The binder covers the exposed β-sheet of bacterial small ribosomal subunit protein bS6, along with nearby loops and part of a helix. It is an 81-residue minibinder that pairs a strand with the sheet's edge and lays two helices across its face.

Target sequence: MNKYELTVILEGKATAAKKKSVLETLEKSIKLLEGKIEKTEDWGVKELFHEIRKVKEGLYLHMPFELLAKSIKPLEIKLKAEENILRYLIVRTEAQK

Starting binder: GRRTAAEIIRAVNEEHPGRFIRYETNDPPEEAGRPMTREELRDAALIFLPVLRENRAAGRPPEPLAQIEELLVSILRLLDQ

Computed backbone of the complex, before any changes:
Amino acid sequence: MNKYELTVILEGKATAAKKKSVLETLEKSIKLLEGKIEKTEDWGVKELFHEIRKVKEGLYLHMPFELLAKSIKPLEIKLKAEENILRYLIVRTEAQK
Amino acid sequence: GRRTAAEIIRAVNEEHPGRFIRYETNDPPEEAGRPMTREELRDAALIFLPVLRENRAAGRPPEPLAQIEELLVSILRLLDQ
Repeated sequence: MNKYELTVILEGKATAAKKKSVLETLEKSIKLLEGKIEKTEDWGVKELFHEIRKVKEGLYLHMPFELLAKSIKPLEIKLKAEENILRYLIVRTEAQK
Repeated sequence: GRRTAAEIIRAVNEEHPGRFIRYETNDPPEEAGRPMTREELRDAALIFLPVLRENRAAGRPPEPLAQIEELLVSILRLLDQ
């Protein structure tokens, strides 16, 4: 199990229902891959550095998670299939010792 | 020549053993799967970096966010070479 940080960007006008749907899909996907999502953070709506698909503001969601390294590619397949995600960033962090 | 976006990501991952960055755009389906350009990589780093800095400064636990910031800064540095 490695520790990762996922940051995803949705359109800034995403409804609460759309946000919930995306988060539930991500949680289900990680659990099916035998991982664990830690506390999810809503970083709020921010002006994007540049427009993405004519969207000027993004909703930033951040979620630490644990997953086997071999399961990152399957997770990315599910992230890419999620139309409501404009961009995502996955970073493996060093474990605290 | 100049390194591609993929080569820059690989170089950043090699400079930071035990950590790595994976980043992707969710572009429209007709553009899916094409290689990311250097300009797209720069734009992606700039989309995440200010928000990470803001949330780090707001008193959130800083250590994982500092690691992410370091990787994005390294990407921008290599893009300037």

All structures and binding changes here come from computational prediction, not measurement. Each variant is built on and compared with the template, the best design so far.

## Variant 1: R60Y

Q: Does R60Y gain or lose affinity for the target?

A: Neither; predicted affinity is about the same. The binder's loop residue Arg60 forms a salt bridge with target Glu41, whereas tyrosine simply rests against it. The charge pair seems dispensable, and the template stays.

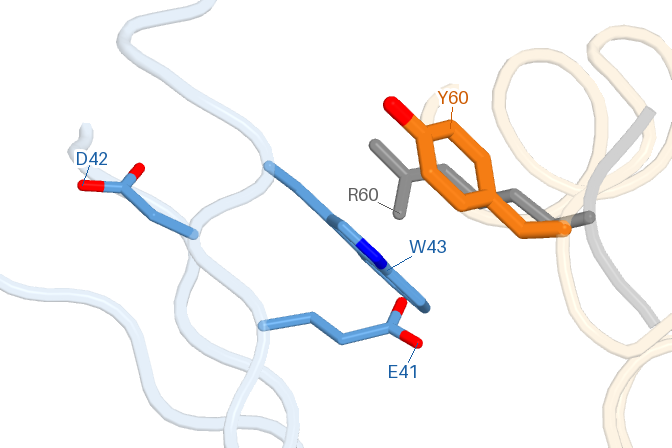
R60Y beside target Glu41 and Trp43, with the old side chain gray, the new one orange and target residues blue. Only one of the repeated predictions is pictured each time, with dashes for its possible hydrogen bonds; the description keeps to bonds found in a majority of the models.

## Variant 2: P61R

Q: Does P61R improve binding?

A: Yes, an improvement is predicted. Pro61, in a binder loop, has no steady contact with the target. Arginine reaches target Glu41 and Pro64 and forms a salt bridge with Glu5, so a long, positive side chain appears to suit this acidic patch. The swap is carried forward.

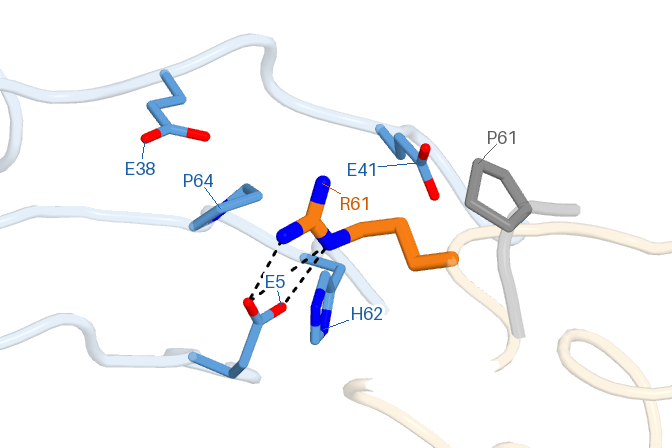
P61R with target Glu5, Glu38, Glu41 and Pro64.

## Variant 3: F20E, Y23I

Q: Is F20E with Y23I better, worse or a tie?

A: Better, by prediction. On the binder's strand, Glu20 gives up phenylalanine's packing against target Tyr4 and Arg92 but keeps the backbone hydrogen bond to Arg92. Ile23 drops tyrosine's contacts with target Arg87 while still touching Leu89. Isoleucine's preference for strands may help, though the contacts do not explain the gain. Both swaps enter the template.

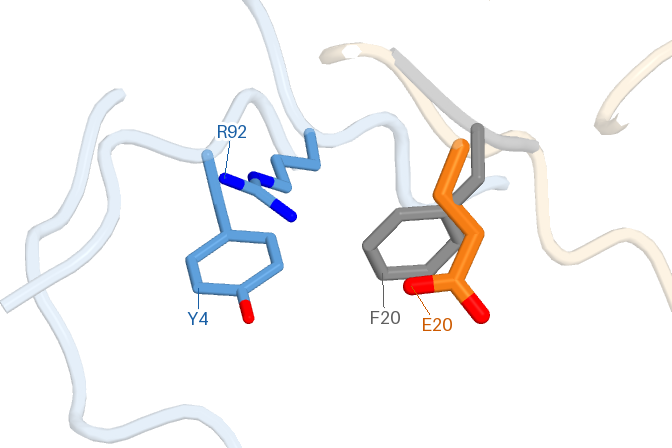
F20E beside target Tyr4 and Arg92.

## Variant 4: P64A, Q67E

Q: Do P64A and Q67E raise or lower affinity?

A: Neither; modelled affinity holds level. In the binder's third helix, Ala64 still meets target Glu5 and adds a backbone hydrogen bond to Lys97. Glu67 adds a bond to the backbone of target Ala95 but brings negative charge near Glu94, perhaps offsetting the gains. Neither swap is kept.

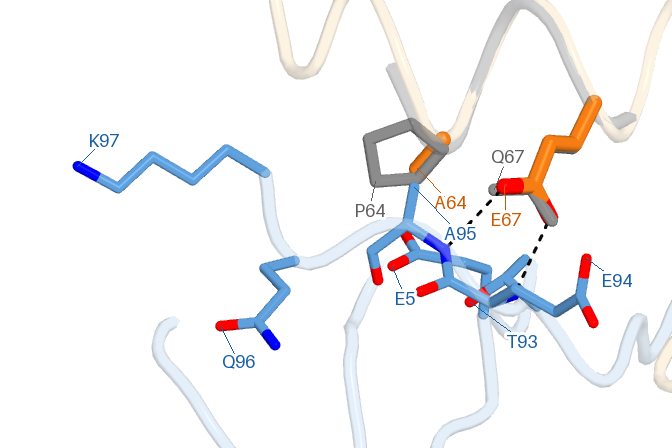
P64A and Q67E with target Glu5, Glu94, Ala95 and Lys97.

## Variant 5: R22P, R61M

Q: Is R22P with R61M an improvement?

A: No, a large regression is predicted. Binder Pro22 loses arginine's salt bridge to target Glu76 and, lacking an amide hydrogen, the backbone bond to Ile90. Binder Met61 touches target Glu41, His62 and Pro64 but loses the salt bridge to Glu5. Disrupted strand pairing and lost charge pairs may both contribute. The template stands.

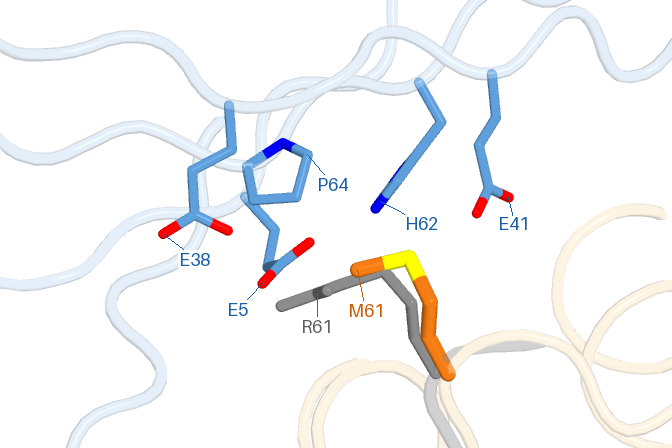
R61M among target Glu5, Glu41, His62 and Pro64.

## Variant 6: I47D, L52V

Q: Which tag fits I47D with L52V: better, worse or tie?

A: Better, as computed. In the binder's second helix, Asp47 trades isoleucine's contact with target Ile52 for contact with Leu48, a hydrogen bond to the Phe49 backbone and a salt bridge with Arg87. Binder Val52 only grazes target Trp43, where leucine sat against it. The new polar bonds plausibly outweigh the lost packing, though neither swap is tested alone. Both join the template.

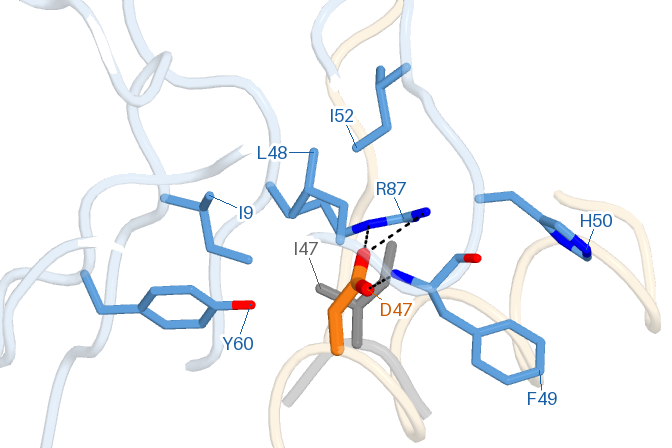
I47D with target Leu48, Phe49, Ile52 and Arg87.

## Variant 7: E63L

Q: Does E63L gain or lose affinity?

A: Neither; expected affinity is essentially unchanged. Glu63, on the binder's third helix, lies against target Gln96, which leucine hardly reaches. This contact near the target's tail seems to matter little, and glutamate stays.

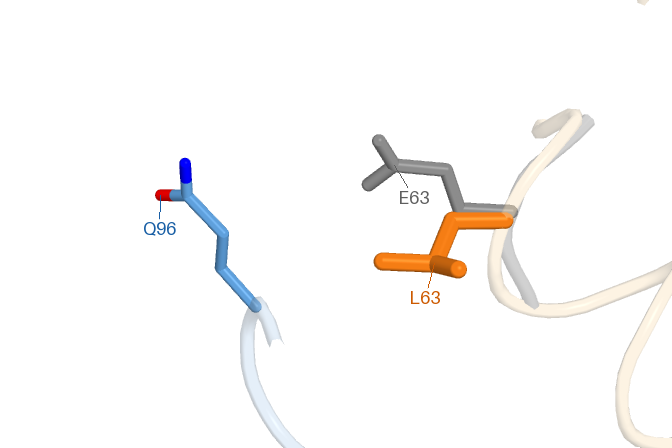
E63L beside target Gln96.

## Variant 8: N55M

Q: Does N55M improve binding?

A: No; predicted binding is neither better nor worse. Asparagine and methionine both lean on target Trp43 from the binder's second helix, so a more hydrophobic partner for that ring apparently adds little here. The template keeps Asn55.

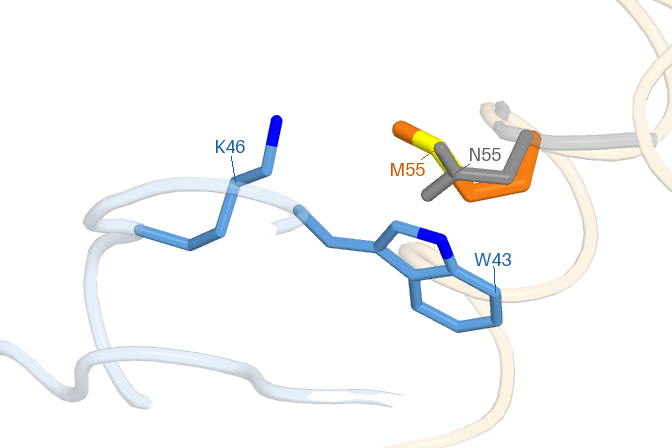
N55M near target Trp43 and Lys46.

## Variant 9: E24D, F48R

Q: Is E24D with F48R better, worse or a tie?

A: Worse, by prediction. Phe48, on the binder's second helix, nestles among target Thr7, Ile9, Tyr60, Arg87, Tyr88 and Leu89. Arginine bonds to the Tyr88 backbone but leaves Thr7, Ile9 and Tyr60. On the binder's strand, Asp24 gains a salt bridge with target Lys80, while binder Thr25 and Asn26 lose hydrogen bonds. Placing a charge in a largely hydrophobic pocket is the likely cost, although E24D may share the blame. Both are dropped.

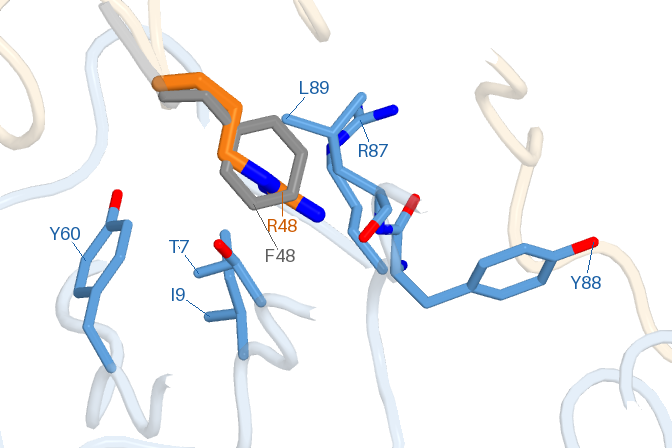
F48R among target Thr7, Ile9, Tyr60, Arg87 and Leu89.

## Variant 10: L46W

Q: Does L46W raise or lower affinity?

A: Neither; computed affinity is much the same. From the binder's second helix, tryptophan meets target Phe49 just as leucine does. The larger ring finds no new partner, and the template is unchanged.

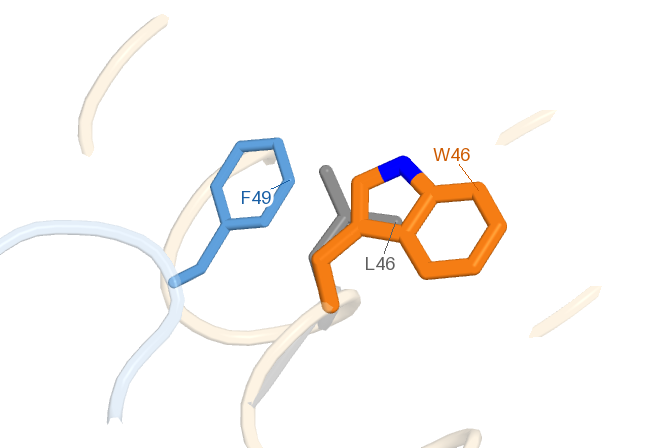
L46W beside target Phe49.

## Variant 11: E39Y, L65I

Q: Do E39Y and L65I improve binding?

A: No; modelled binding stays level. Position 39, in the binder's second helix, makes no lasting target contact with either residue. In the third helix, Ile65 preserves leucine's hydrophobic contact with target Trp43. Neither swap is kept.

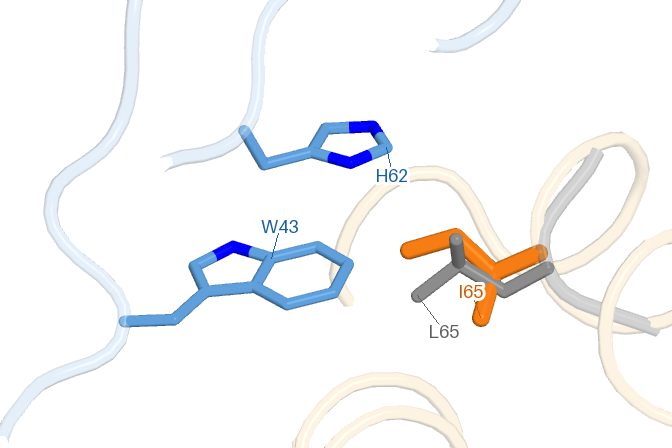
L65I near target Trp43 and His62.

## Variant 12: R19E

Q: Which tag fits R19E: better, worse or tie?

A: A predicted tie. The binder's loop residue Arg19 forms a salt bridge with target Glu94, and glutamate puts like charges together instead. Water may screen these loop charges, softening both attraction and repulsion. Arg19 stays.

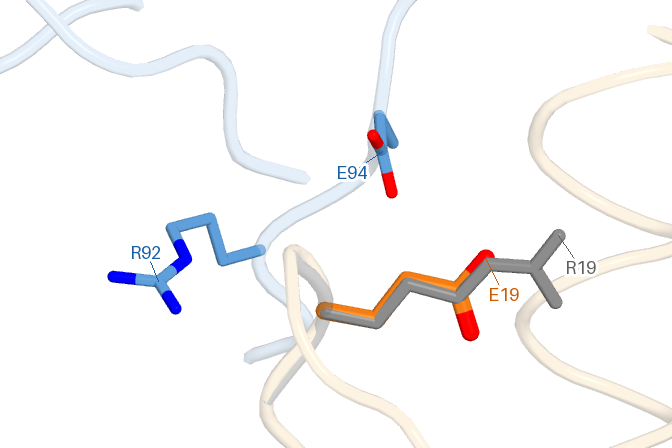
R19E with target Arg92 and Glu94.

## Variant 13: P64A, Q67E

Q: On the present template, do P64A and Q67E gain or lose affinity?

A: Neither, again, by prediction. Binder Ala64 retains the contact with target Glu5, and Glu67 retains those with target Thr93 and Glu94. Binder Arg19 loses its salt bridge with no evident cost. The template stands.

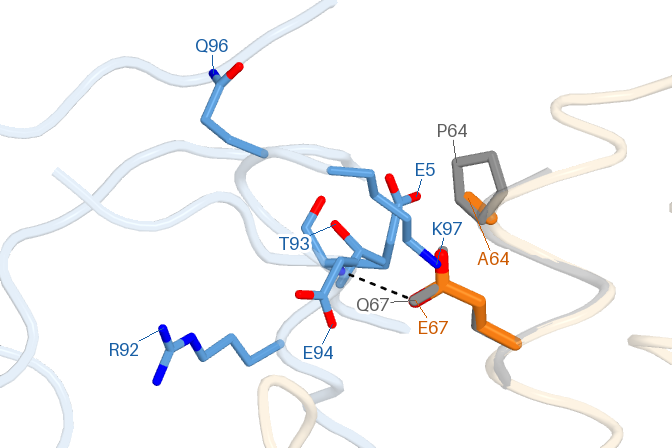
P64A and Q67E with target Glu5, Thr93 and Glu94.

## Variant 14: R60Y, P64W

Q: Is R60Y with P64W an improvement?

A: No; expected binding is about equal. Binder Tyr60 settles against target Glu41, Trp43 and His62, a surface arginine only skims in this template. Binder Trp64 exchanges proline's contact with target Glu5 for Thr93 and Ala95. More contact need not mean a better design, and neither swap is kept.

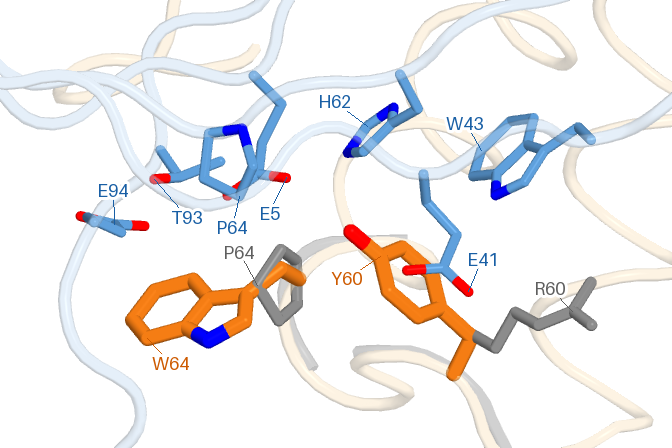
R60Y and P64W with target Glu5, Glu41, Trp43, His62 and Thr93.

## Variant 15: R22E, D47S

Q: Is R22E with D47S better, worse or a tie?

A: A tie, as modelled. Binder Glu22 replaces the salt bridge to target Glu76 with a like-charge approach but, unlike proline, keeps the backbone bond to Ile90. Binder Ser47 loses the bond to target Phe49 and holds Arg87 by a hydrogen bond instead of a salt bridge. Strand pairing and a polar partner for Arg87 may matter more than charge. The template stays.

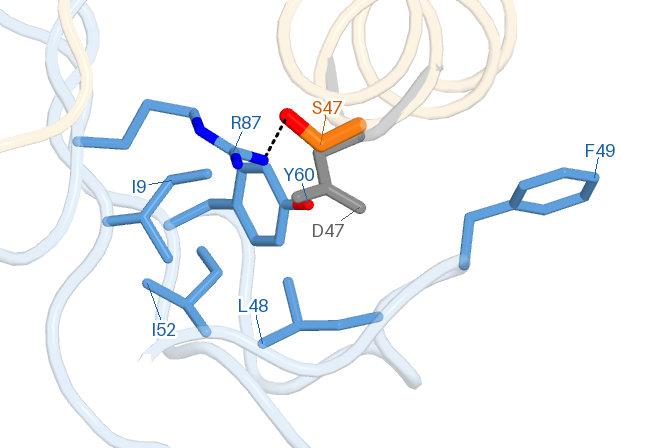
D47S with target Leu48, Phe49, Tyr60 and Arg87.

## Variant 16: V51M, E63S

Q: Do V51M and E63S raise or lower affinity?

A: Neither; predicted affinity holds. On the binder's helices, Met51 covers target Trp43, Lys46 and Tyr60 as valine does, and Ser63 still touches target Gln96. Binder Glu54 loses its salt bridge to target Lys46. The swaps appear tolerated but are not carried forward.

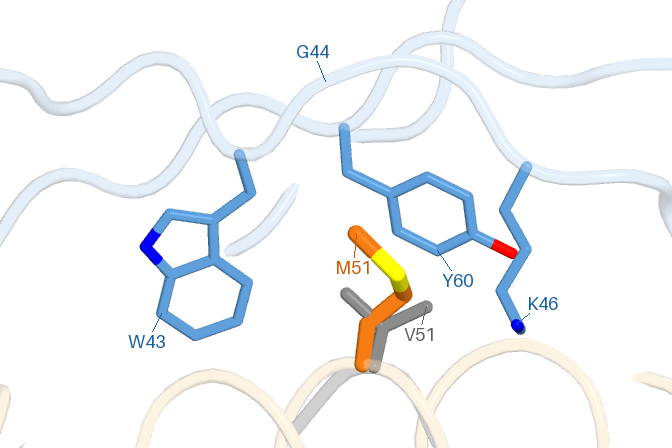
V51M among target Trp43, Lys46 and Tyr60.

## Variant 17: E24N, V51I

Q: Do E24N and V51I improve binding?

A: No; computed binding is neither better nor worse. Binder Asn24 loses contact with target Lys80 but remains backbone-paired with Tyr88, and binder Ile51 touches the same residues as valine. Preserved pairing and packing probably explain the tie. The template is retained.

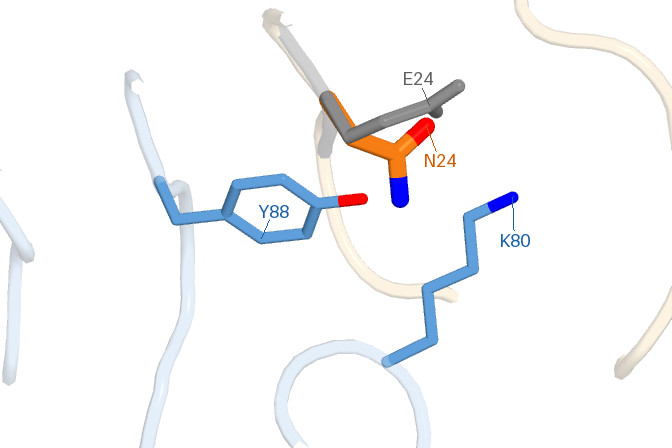
E24N beside target Lys80 and Tyr88.

## What the target wants

The best design carries F20E, Y23I, I47D, L52V and P61R. It has a confidently modelled interface and is predicted to bind far better than the start.

Final binder: GRRTAAEIIRAVNEEHPGREIRIETNDPPEEAGRPMTREELRDAALDFLPVVRENRAAGRRPEPLAQIEELLVSILRLLDQ

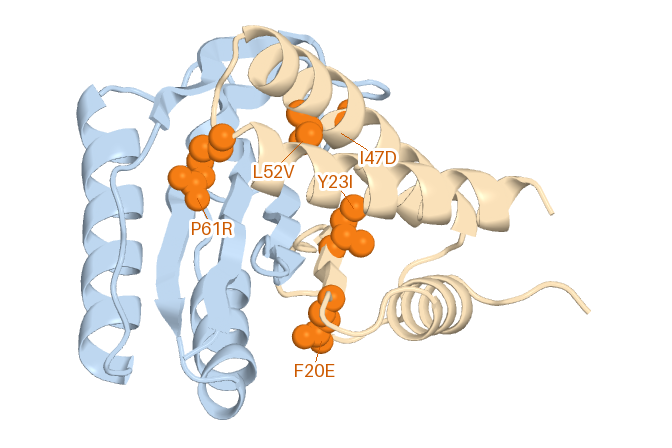
The final complex, with the target pale blue, the binder pale orange and side chains that differ from the start as orange spheres.

The predictions favor a binder whose residues 20, 22, 24 and 26 pair through their backbones with target Arg92, Ile90, Tyr88 and Leu86. Across the sheet's face, they favor aromatic Phe48 in the pocket around target Ile9 and Leu89. Hydrophobic binder residues 51 and 65 cover target Trp43 and tolerate similar replacements.

The clearest predicted gain from a single swap comes from binder Arg61, which ends up paired with target Glu5 and Glu38. A small polar residue at binder position 47, facing target Arg87, also appears favored, though the evidence comes from paired swaps.

Extra bulk at binder positions 46, 60 and 64 brings no predicted benefit. The changes to avoid, each seen only alongside another swap, are proline in the pairing strand, loss of the positive charge at 61 and a charged residue in place of Phe48.